# Substitutions in a minibinder against Marinomonas cytochrome b562

The surface this 65-residue minibinder covered on Marinomonas cytochrome b562 was mostly helical, with a hydrophobic patch, several charged and polar side chains, and a short C-terminal loop. All structures and binding outcomes here were computed, not measured.

Target sequence: MKKSLFAAAIMSMVCSSTVFAHGSCDTELHGYMINIKDEMRAMSSDVKAGDSQSAVGHVEALITYFEKSRSEVPHKFNHDGLKGEELKIQTAEYQKVVDSTITILKDLEGALQSGDSSKVRELFGAIGEQRNLGHSSFKDC

Starting binder: SAREMLRRGGSPRAQELLEALQEYEDTDGLDPEADRRATRALKRAAPELSIADEILVMAAMDGIV

In silico complex, binder last:
Amino acid sequence: MKKSLFAAAIMSMVCSSTVFAHGSCDTELHGYMINIKDEMRAMSSDVKAGDSQSAVGHVEALITYFEKSRSEVPHKFNHDGLKGEELKIQTAEYQKVVDSTITILKDLEGALQSGDSSKVRELFGAIGEQRNLGHSSFKDC
Amino acid sequence: SAREMLRRGGSPRAQELLEALQEYEDTDGLDPEADRRATRALKRAAPELSIADEILVMAAMDGIV
């Protein structure tokens, strides 16, 4: 039998069973997104209870998880086979969205500490826009 | 839960957001159009929501990035 038949079979098995299946979303970034979701829920509870100091603590945790997320590579980049210049451009765009989100979160910390409810609502609107941009640009799972 | 809170809300904007959130979840958060509709519906409903409830809806939409 020709070596090309073994290569085709190996590629088929690798593509279908080992590299990316449903387990490909088991990334460090995915773990950070779960942590961010949990911190958001805890912050909601604190805001409802009027516990601004605890809510600020959750904003600080959000900033930390976004800082950790900054150095990760979205699963979509590997899935789309991005290489070279395209990978470099998309990585910079991802990091820009993360950096903008961190800036908004730092402003949110200040607004929560000052009790500026109008500003808090405005900043959550901005976070929502960053979420939509990030999901549409970089999320595939 | 965010859906339970919205269901109790009773307003047209709260029901629009509930429907958009259900569609978002039906697509596992992977349909960009469903995500845009949910994001817009949240923005439209936000003035009627407490800040805590707005945060809760955002958490249900997989938070941020």

Each trial made one substitution in the parent sequence, meaning the best binder up to that point.

## Trial 1: Leu49Tyr

Binder Leu49, in the loop before helix 4, hydrogen-bonded through its backbone to target Arg121. Next to the parent sequence, Leu49Tyr was predicted to bind far worse. No reliable bound arrangement emerged. The larger ring may have disturbed the loop that positioned this bond.

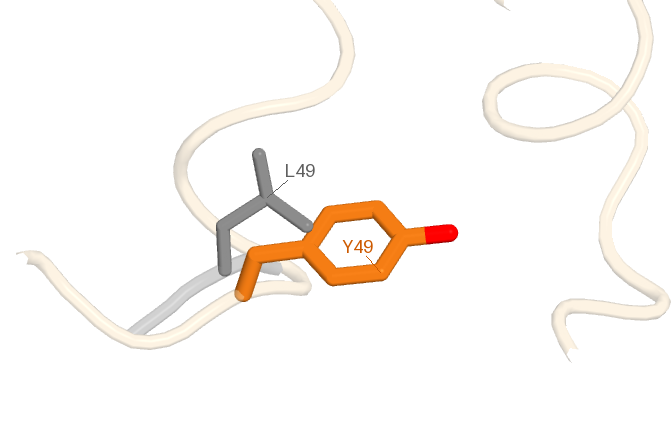
Leu49Tyr, with the old side chain gray and the new one orange; target residues, blue in other close-ups, are too distant to appear. Throughout, dashed lines are the polar contacts of just the one model drawn; the text goes by what most predictions agree on, which may be fewer bonds.

## Trial 2: Ile64Pro

In the binder's tail, Ile64 rested against target Phe66 and Arg131. Ile64Pro was expected to bind more tightly, and it became the parent sequence. Proline held no lasting contact, but binder Tyr24 and Thr39 gained hydrogen bonds to target Lys139 and Asn132, respectively, suggesting an indirect benefit from repositioning.

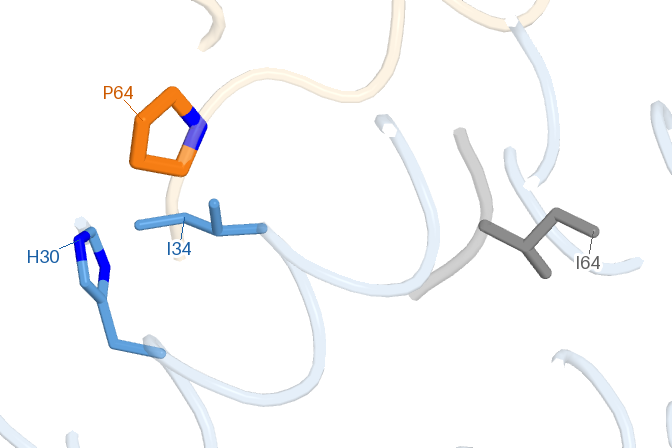
Ile64Pro near target His30 and Ile34, with the old binder superimposed on the new pose.

## Trial 3: Asp35His

Asp35, on binder helix 3, formed a salt bridge with target Arg131 and hydrogen bonds to Asn132 and His135. The Asp35His binder was a far weaker predicted hit. Histidine touched all three but hydrogen-bonded only to Asn132, while binder Thr39 lost its bonds to target Arg131 and Asn132. Lost charge and added bulk probably both hurt.

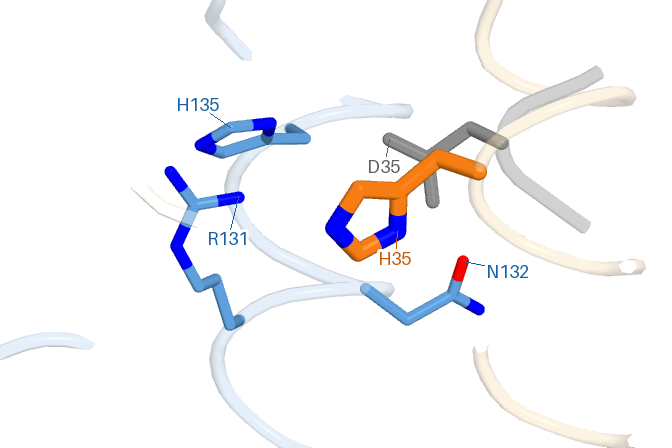
Asp35His with target Arg131, Asn132 and His135.

## Trial 4: Ile55Thr

Ile55, on binder helix 4, sat against target Met40, Ser44, Val47 and Phe124. Compared with the parent sequence, Ile55Thr bound far worse in the prediction. It could not be placed with confidence, plausibly because a small polar side chain suited this greasy patch poorly.

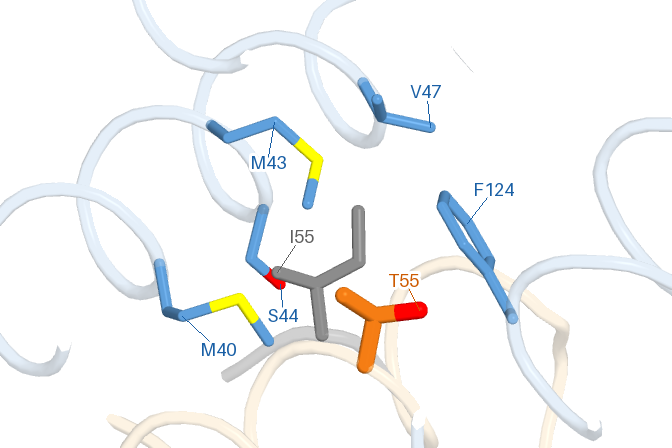
Ile55Thr with target Met40, Met43, Ser44, Val47 and Phe124.

## Trial 5: Asp35Ser

Asp35Ser removed the binder carboxylate that engaged target Arg131, Asn132 and His135. The variant was expected to bind less tightly than the parent sequence. Serine hydrogen-bonded only to Arg131, and both bonds gained in trial 2 disappeared. A neutral hydroxyl seemed only a partial replacement for the salt bridge.

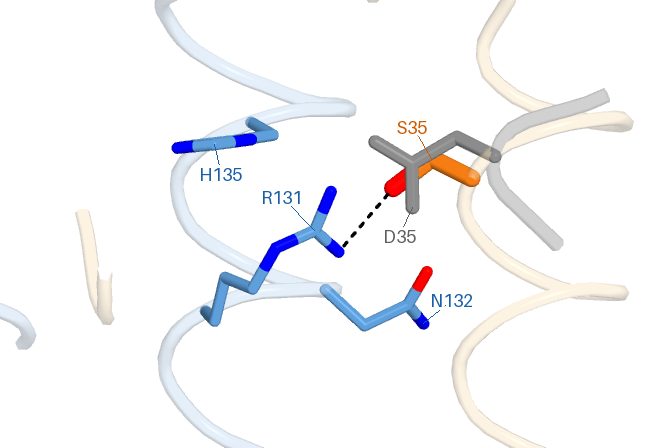
Asp35Ser with target Arg131, Asn132 and His135.

## Trial 6: Ile51Arg

Early in binder helix 4, Ile51 contacted target Val47, Ser117, Val120, Arg121 and Phe124. Ile51Arg gave a much weaker computed hit, with no dependable docking position. The likely problem was a long, positive side chain among hydrophobic residues and beside another arginine.

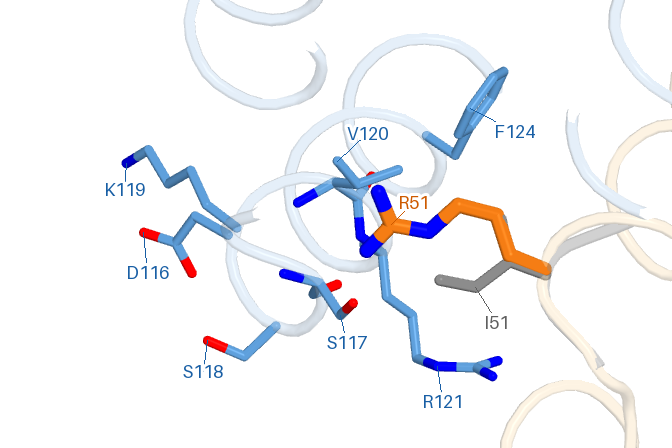
Ile51Arg superimposed on the earlier pose, near target Ser117, Val120, Arg121 and Phe124.

## Trial 7: Asp62Gln

Asp62, in the binder's tail, originally paired with target Lys139 but by now only grazed Lys37, Arg131 and His135. Relative to the parent sequence, Asp62Gln was predicted to bind far worse. Its placement was uncertain, leaving no contacts to explain the drop.

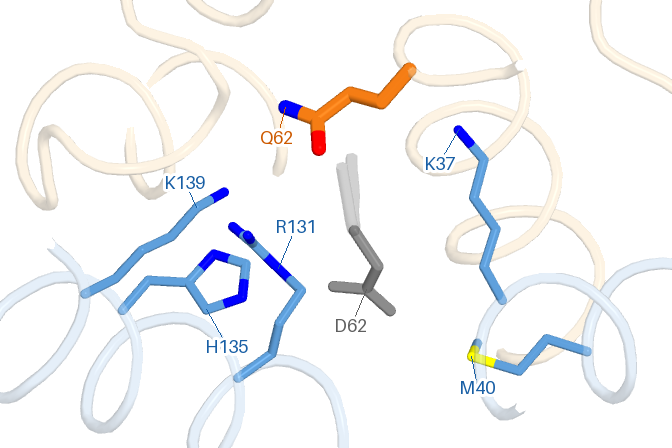
Asp62Gln superimposed on the earlier pose, near target Lys37, Arg131, His135 and Lys139.

## Trial 8: Pro64Asn

Binder Pro64 had no consistent partner on the target. Pro64Asn was expected to bind less tightly. Asparagine hydrogen-bonded to target Lys37, while binder Ile51 lost contact with target Ser117. The added bond apparently did not make up for the altered fit.

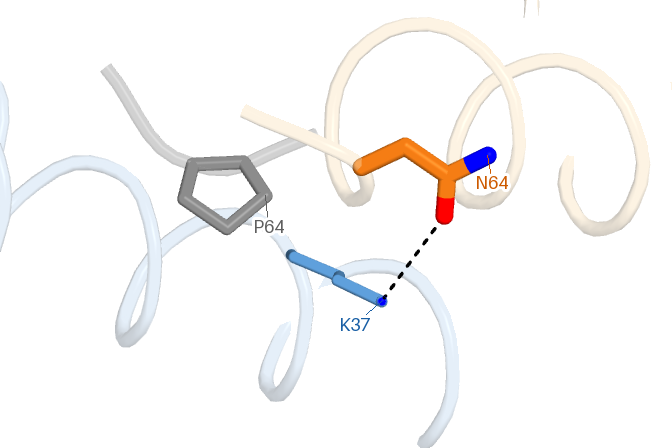
Pro64Asn near target Lys37, with the old binder superimposed on the new pose.

## Trial 9: Asp62Gly

Asp62Gly removed the binder side chain that brushed target Lys37, Arg131 and His135. This was a stronger predicted hit and was carried forward. Glycine only skimmed His135, and binder Ile51 lost contact with target Phe124. Since glutamine also removed the charge, glycine's small size or backbone freedom was the likelier benefit.

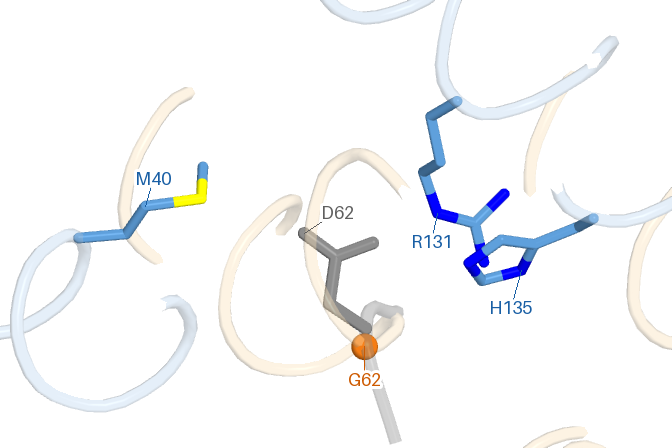
Asp62Gly with target Met40, Arg131 and His135.

## Trial 10: Ile55Trp

Binder Ile55 now lay against target Met40, Ser44 and Phe124. Beside the parent sequence, Ile55Trp showed far worse modelled binding. Tryptophan added contacts with target Met43 and Ile127 and a hydrogen bond to the Met40 backbone, while binder Thr39 lost its packing against target Asn132. The ring may have been too bulky to seat comfortably.

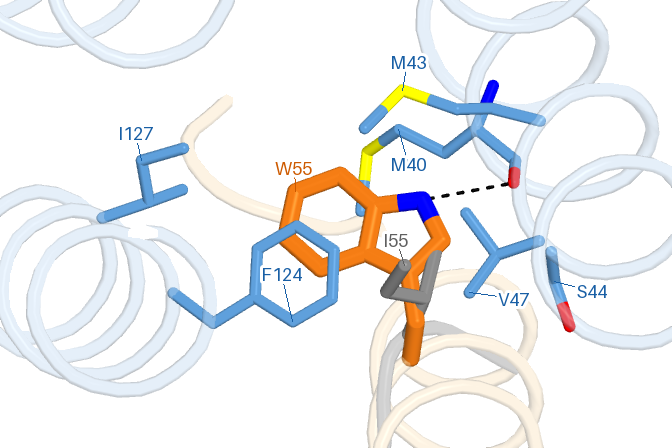
Ile55Trp with target Met40, Met43, Ser44, Phe124 and Ile127.

## Trial 11: Asp35Glu

Binder Asp35 still held its salt bridge to target Arg131 and hydrogen bond to His135. Asp35Glu was expected to bind less tightly. Glutamate preserved both interactions and also leaned on His135, so its extra methylene probably carried a cost in geometry or flexibility.

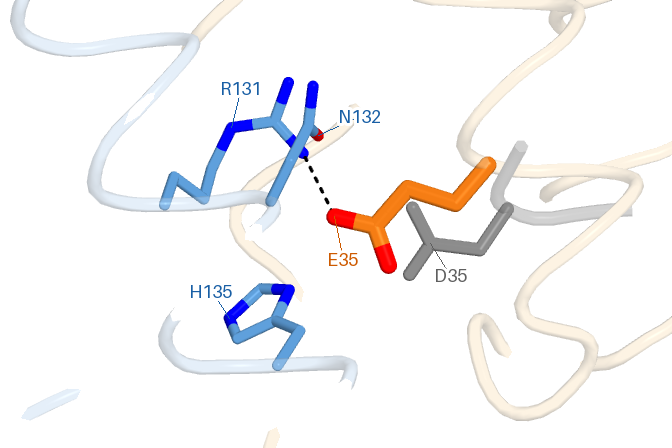
Asp35Glu with target Arg131, Asn132 and His135.

## Trial 12: Ile55Val

Ile55Val trimmed one carbon from the binder side chain touching target Met40, Ser44 and Phe124. The result was a far weaker computed hit. Valine kept all three partners, so the contacts did not explain so large a drop, though it may have underfilled the space.

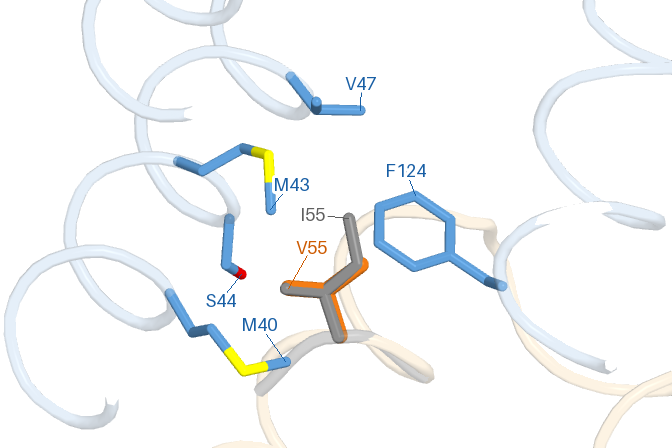
Ile55Val with target Met40, Met43, Ser44, Val47 and Phe124.

## Trial 13: Leu56His

Leu56, on binder helix 4, made only glancing contact with target Arg41 and Ser44. Against the parent sequence, Leu56His was predicted to bind much worse. Histidine grazed Ser44, and binder Ile51 lost contact with target Arg121. These small shifts explained little; histidine may have supported the helix less well.

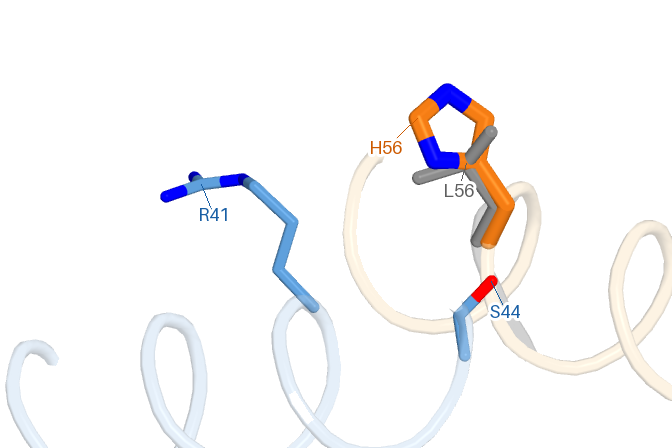
Leu56His with target Arg41 and Ser44.

## Trial 14: Glu54Leu

Glu54, on binder helix 4, formed a salt bridge with target Arg121. Glu54Leu was expected to bind more tightly and joined the parent sequence. Leucine lightly touched target Arg121 and Phe124, and binder Ile55 regained target Val47, although some contacts elsewhere lapsed. Exposed salt bridges often contribute little, and leucine may have helped the helix settle beside the hydrophobic patch.

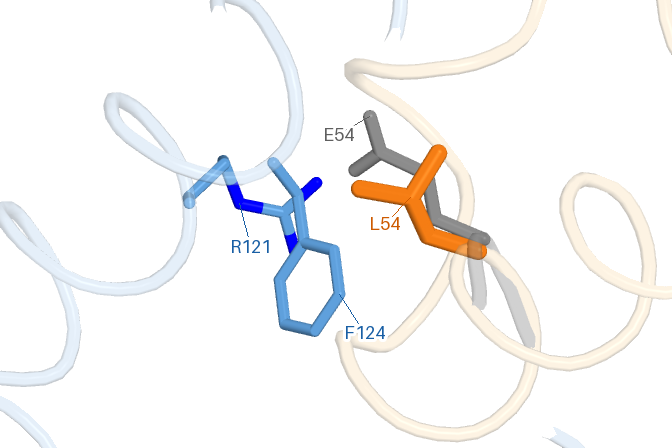
Glu54Leu with target Arg121 and Phe124.

## Trial 15: Asp35Asn

Asp35Asn put a similarly sized amide in place of the binder carboxylate holding target Arg131 and His135. It was a far weaker predicted hit. Asparagine merely brushed target Asn132 and His135, and binder Tyr24 lost a hydrogen bond to target Arg131. With shape nearly unchanged, this pointed to the importance of the charge.

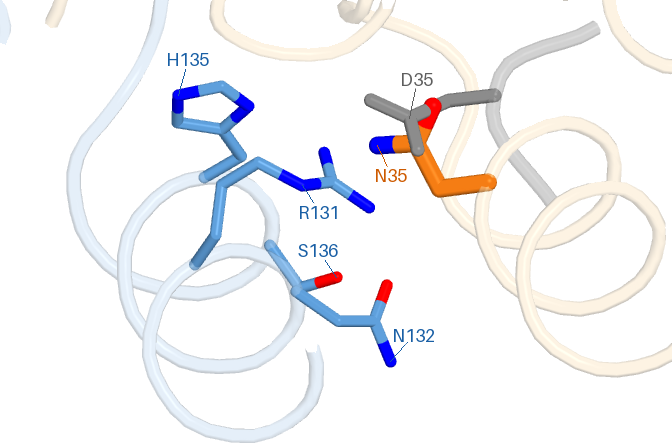
Asp35Asn with target Arg131, Asn132, His135 and Ser136.

## Trial 16: Met58Val

Met58, on binder helix 4, reached target Phe124 and Ile127. Next to the parent sequence, Met58Val bound worse in the model. Valine touched target Met40 instead, and polar contacts elsewhere rearranged. The shorter, branched side chain probably could not span the patch.

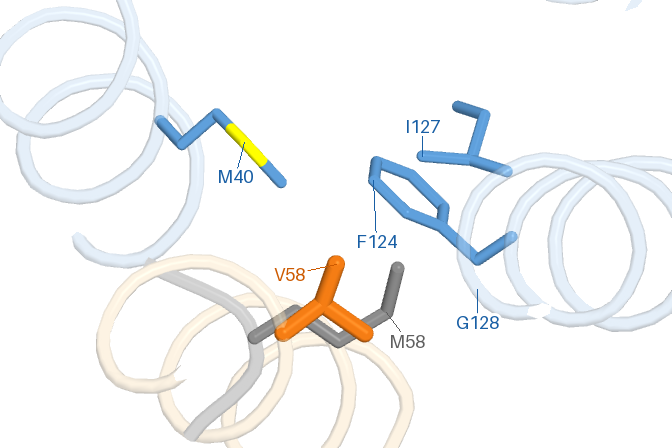
Met58Val with target Met40, Phe124, Ile127 and Gly128.

## Trial 17: Pro64Ile

By now binder Pro64 touched target Phe66 and shared a backbone hydrogen bond with target His135. Pro64Ile, restoring the original residue, was expected to bind more tightly and was kept. Isoleucine retained that bond and nestled among target Met33, Phe66, Val97, Val98 and Arg131. The reversal of trial 2 suggested that the intervening substitutions had let the tail sit differently.

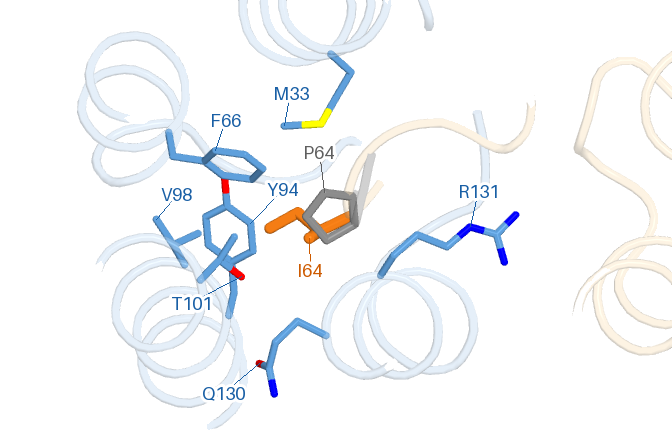
Pro64Ile with target Met33, Phe66, Tyr94, Val98 and Arg131.

## Trial 18: Leu30Glu

Leu30, in a binder loop, rested on the target's terminal Cys141. Leu30Glu was a comparable predicted hit, and the parent sequence stayed unchanged. Glutamate made the same contact, suggesting that this position did not require a hydrophobic residue.

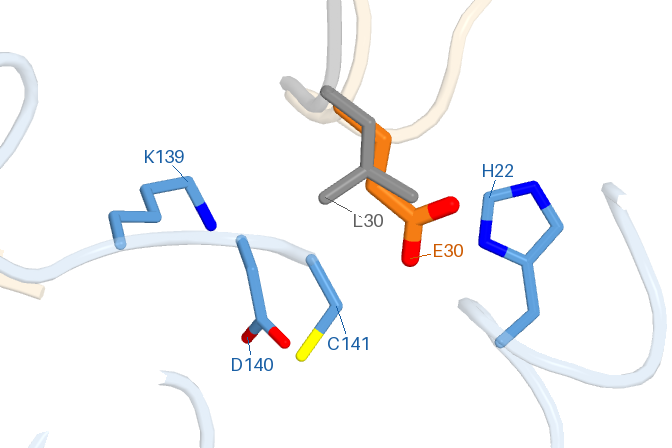
Leu30Glu with target His22, Lys139, Asp140 and Cys141.

## What the predictions favored

The best design differed from the start by Glu54Leu and Asp62Gly and was predicted to bind far better, with a confidently modelled interface.

Final binder: SAREMLRRGGSPRAQELLEALQEYEDTDGLDPEADRRATRALKRAAPELSIADLILVMAAMGGIV

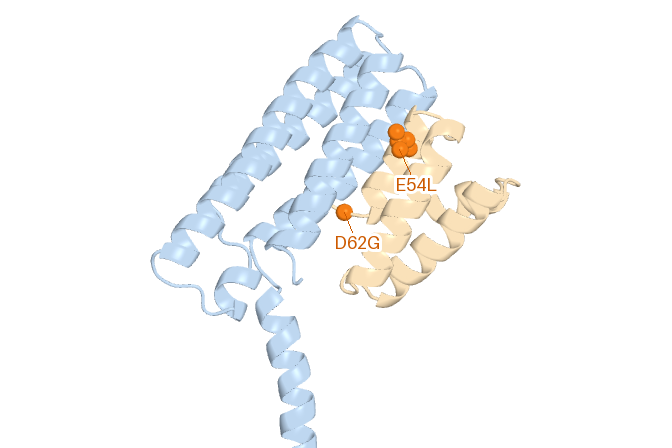
The final complex, with the target pale blue, the binder pale orange and side chains that differ from the start as orange spheres.

The predictions favored a closely fitted hydrophobic face on binder helix 4, covering target Met40, Val47, Val120, Phe124 and Ile127. That meant isoleucine at binder positions 51 and 55, methionine's reach at 58, and leucine at the flanking positions 49, 54 and 56.

On the polar side, they favored binder Asp35, a short acid facing target Arg131 and His135, with binder Tyr24 and Thr39 also hydrogen-bonding to that arginine. In the binder's tail, they favored glycine at 62 and, once Leu54 and Gly62 were present, isoleucine at 64.

The substitutions to avoid, by these predictions, were those that neutralized or lengthened binder Asp35, shrank or enlarged Ile55, shortened Met58, or introduced arginine at 51, tyrosine at 49, histidine at 56, glutamine at 62 or asparagine at 64.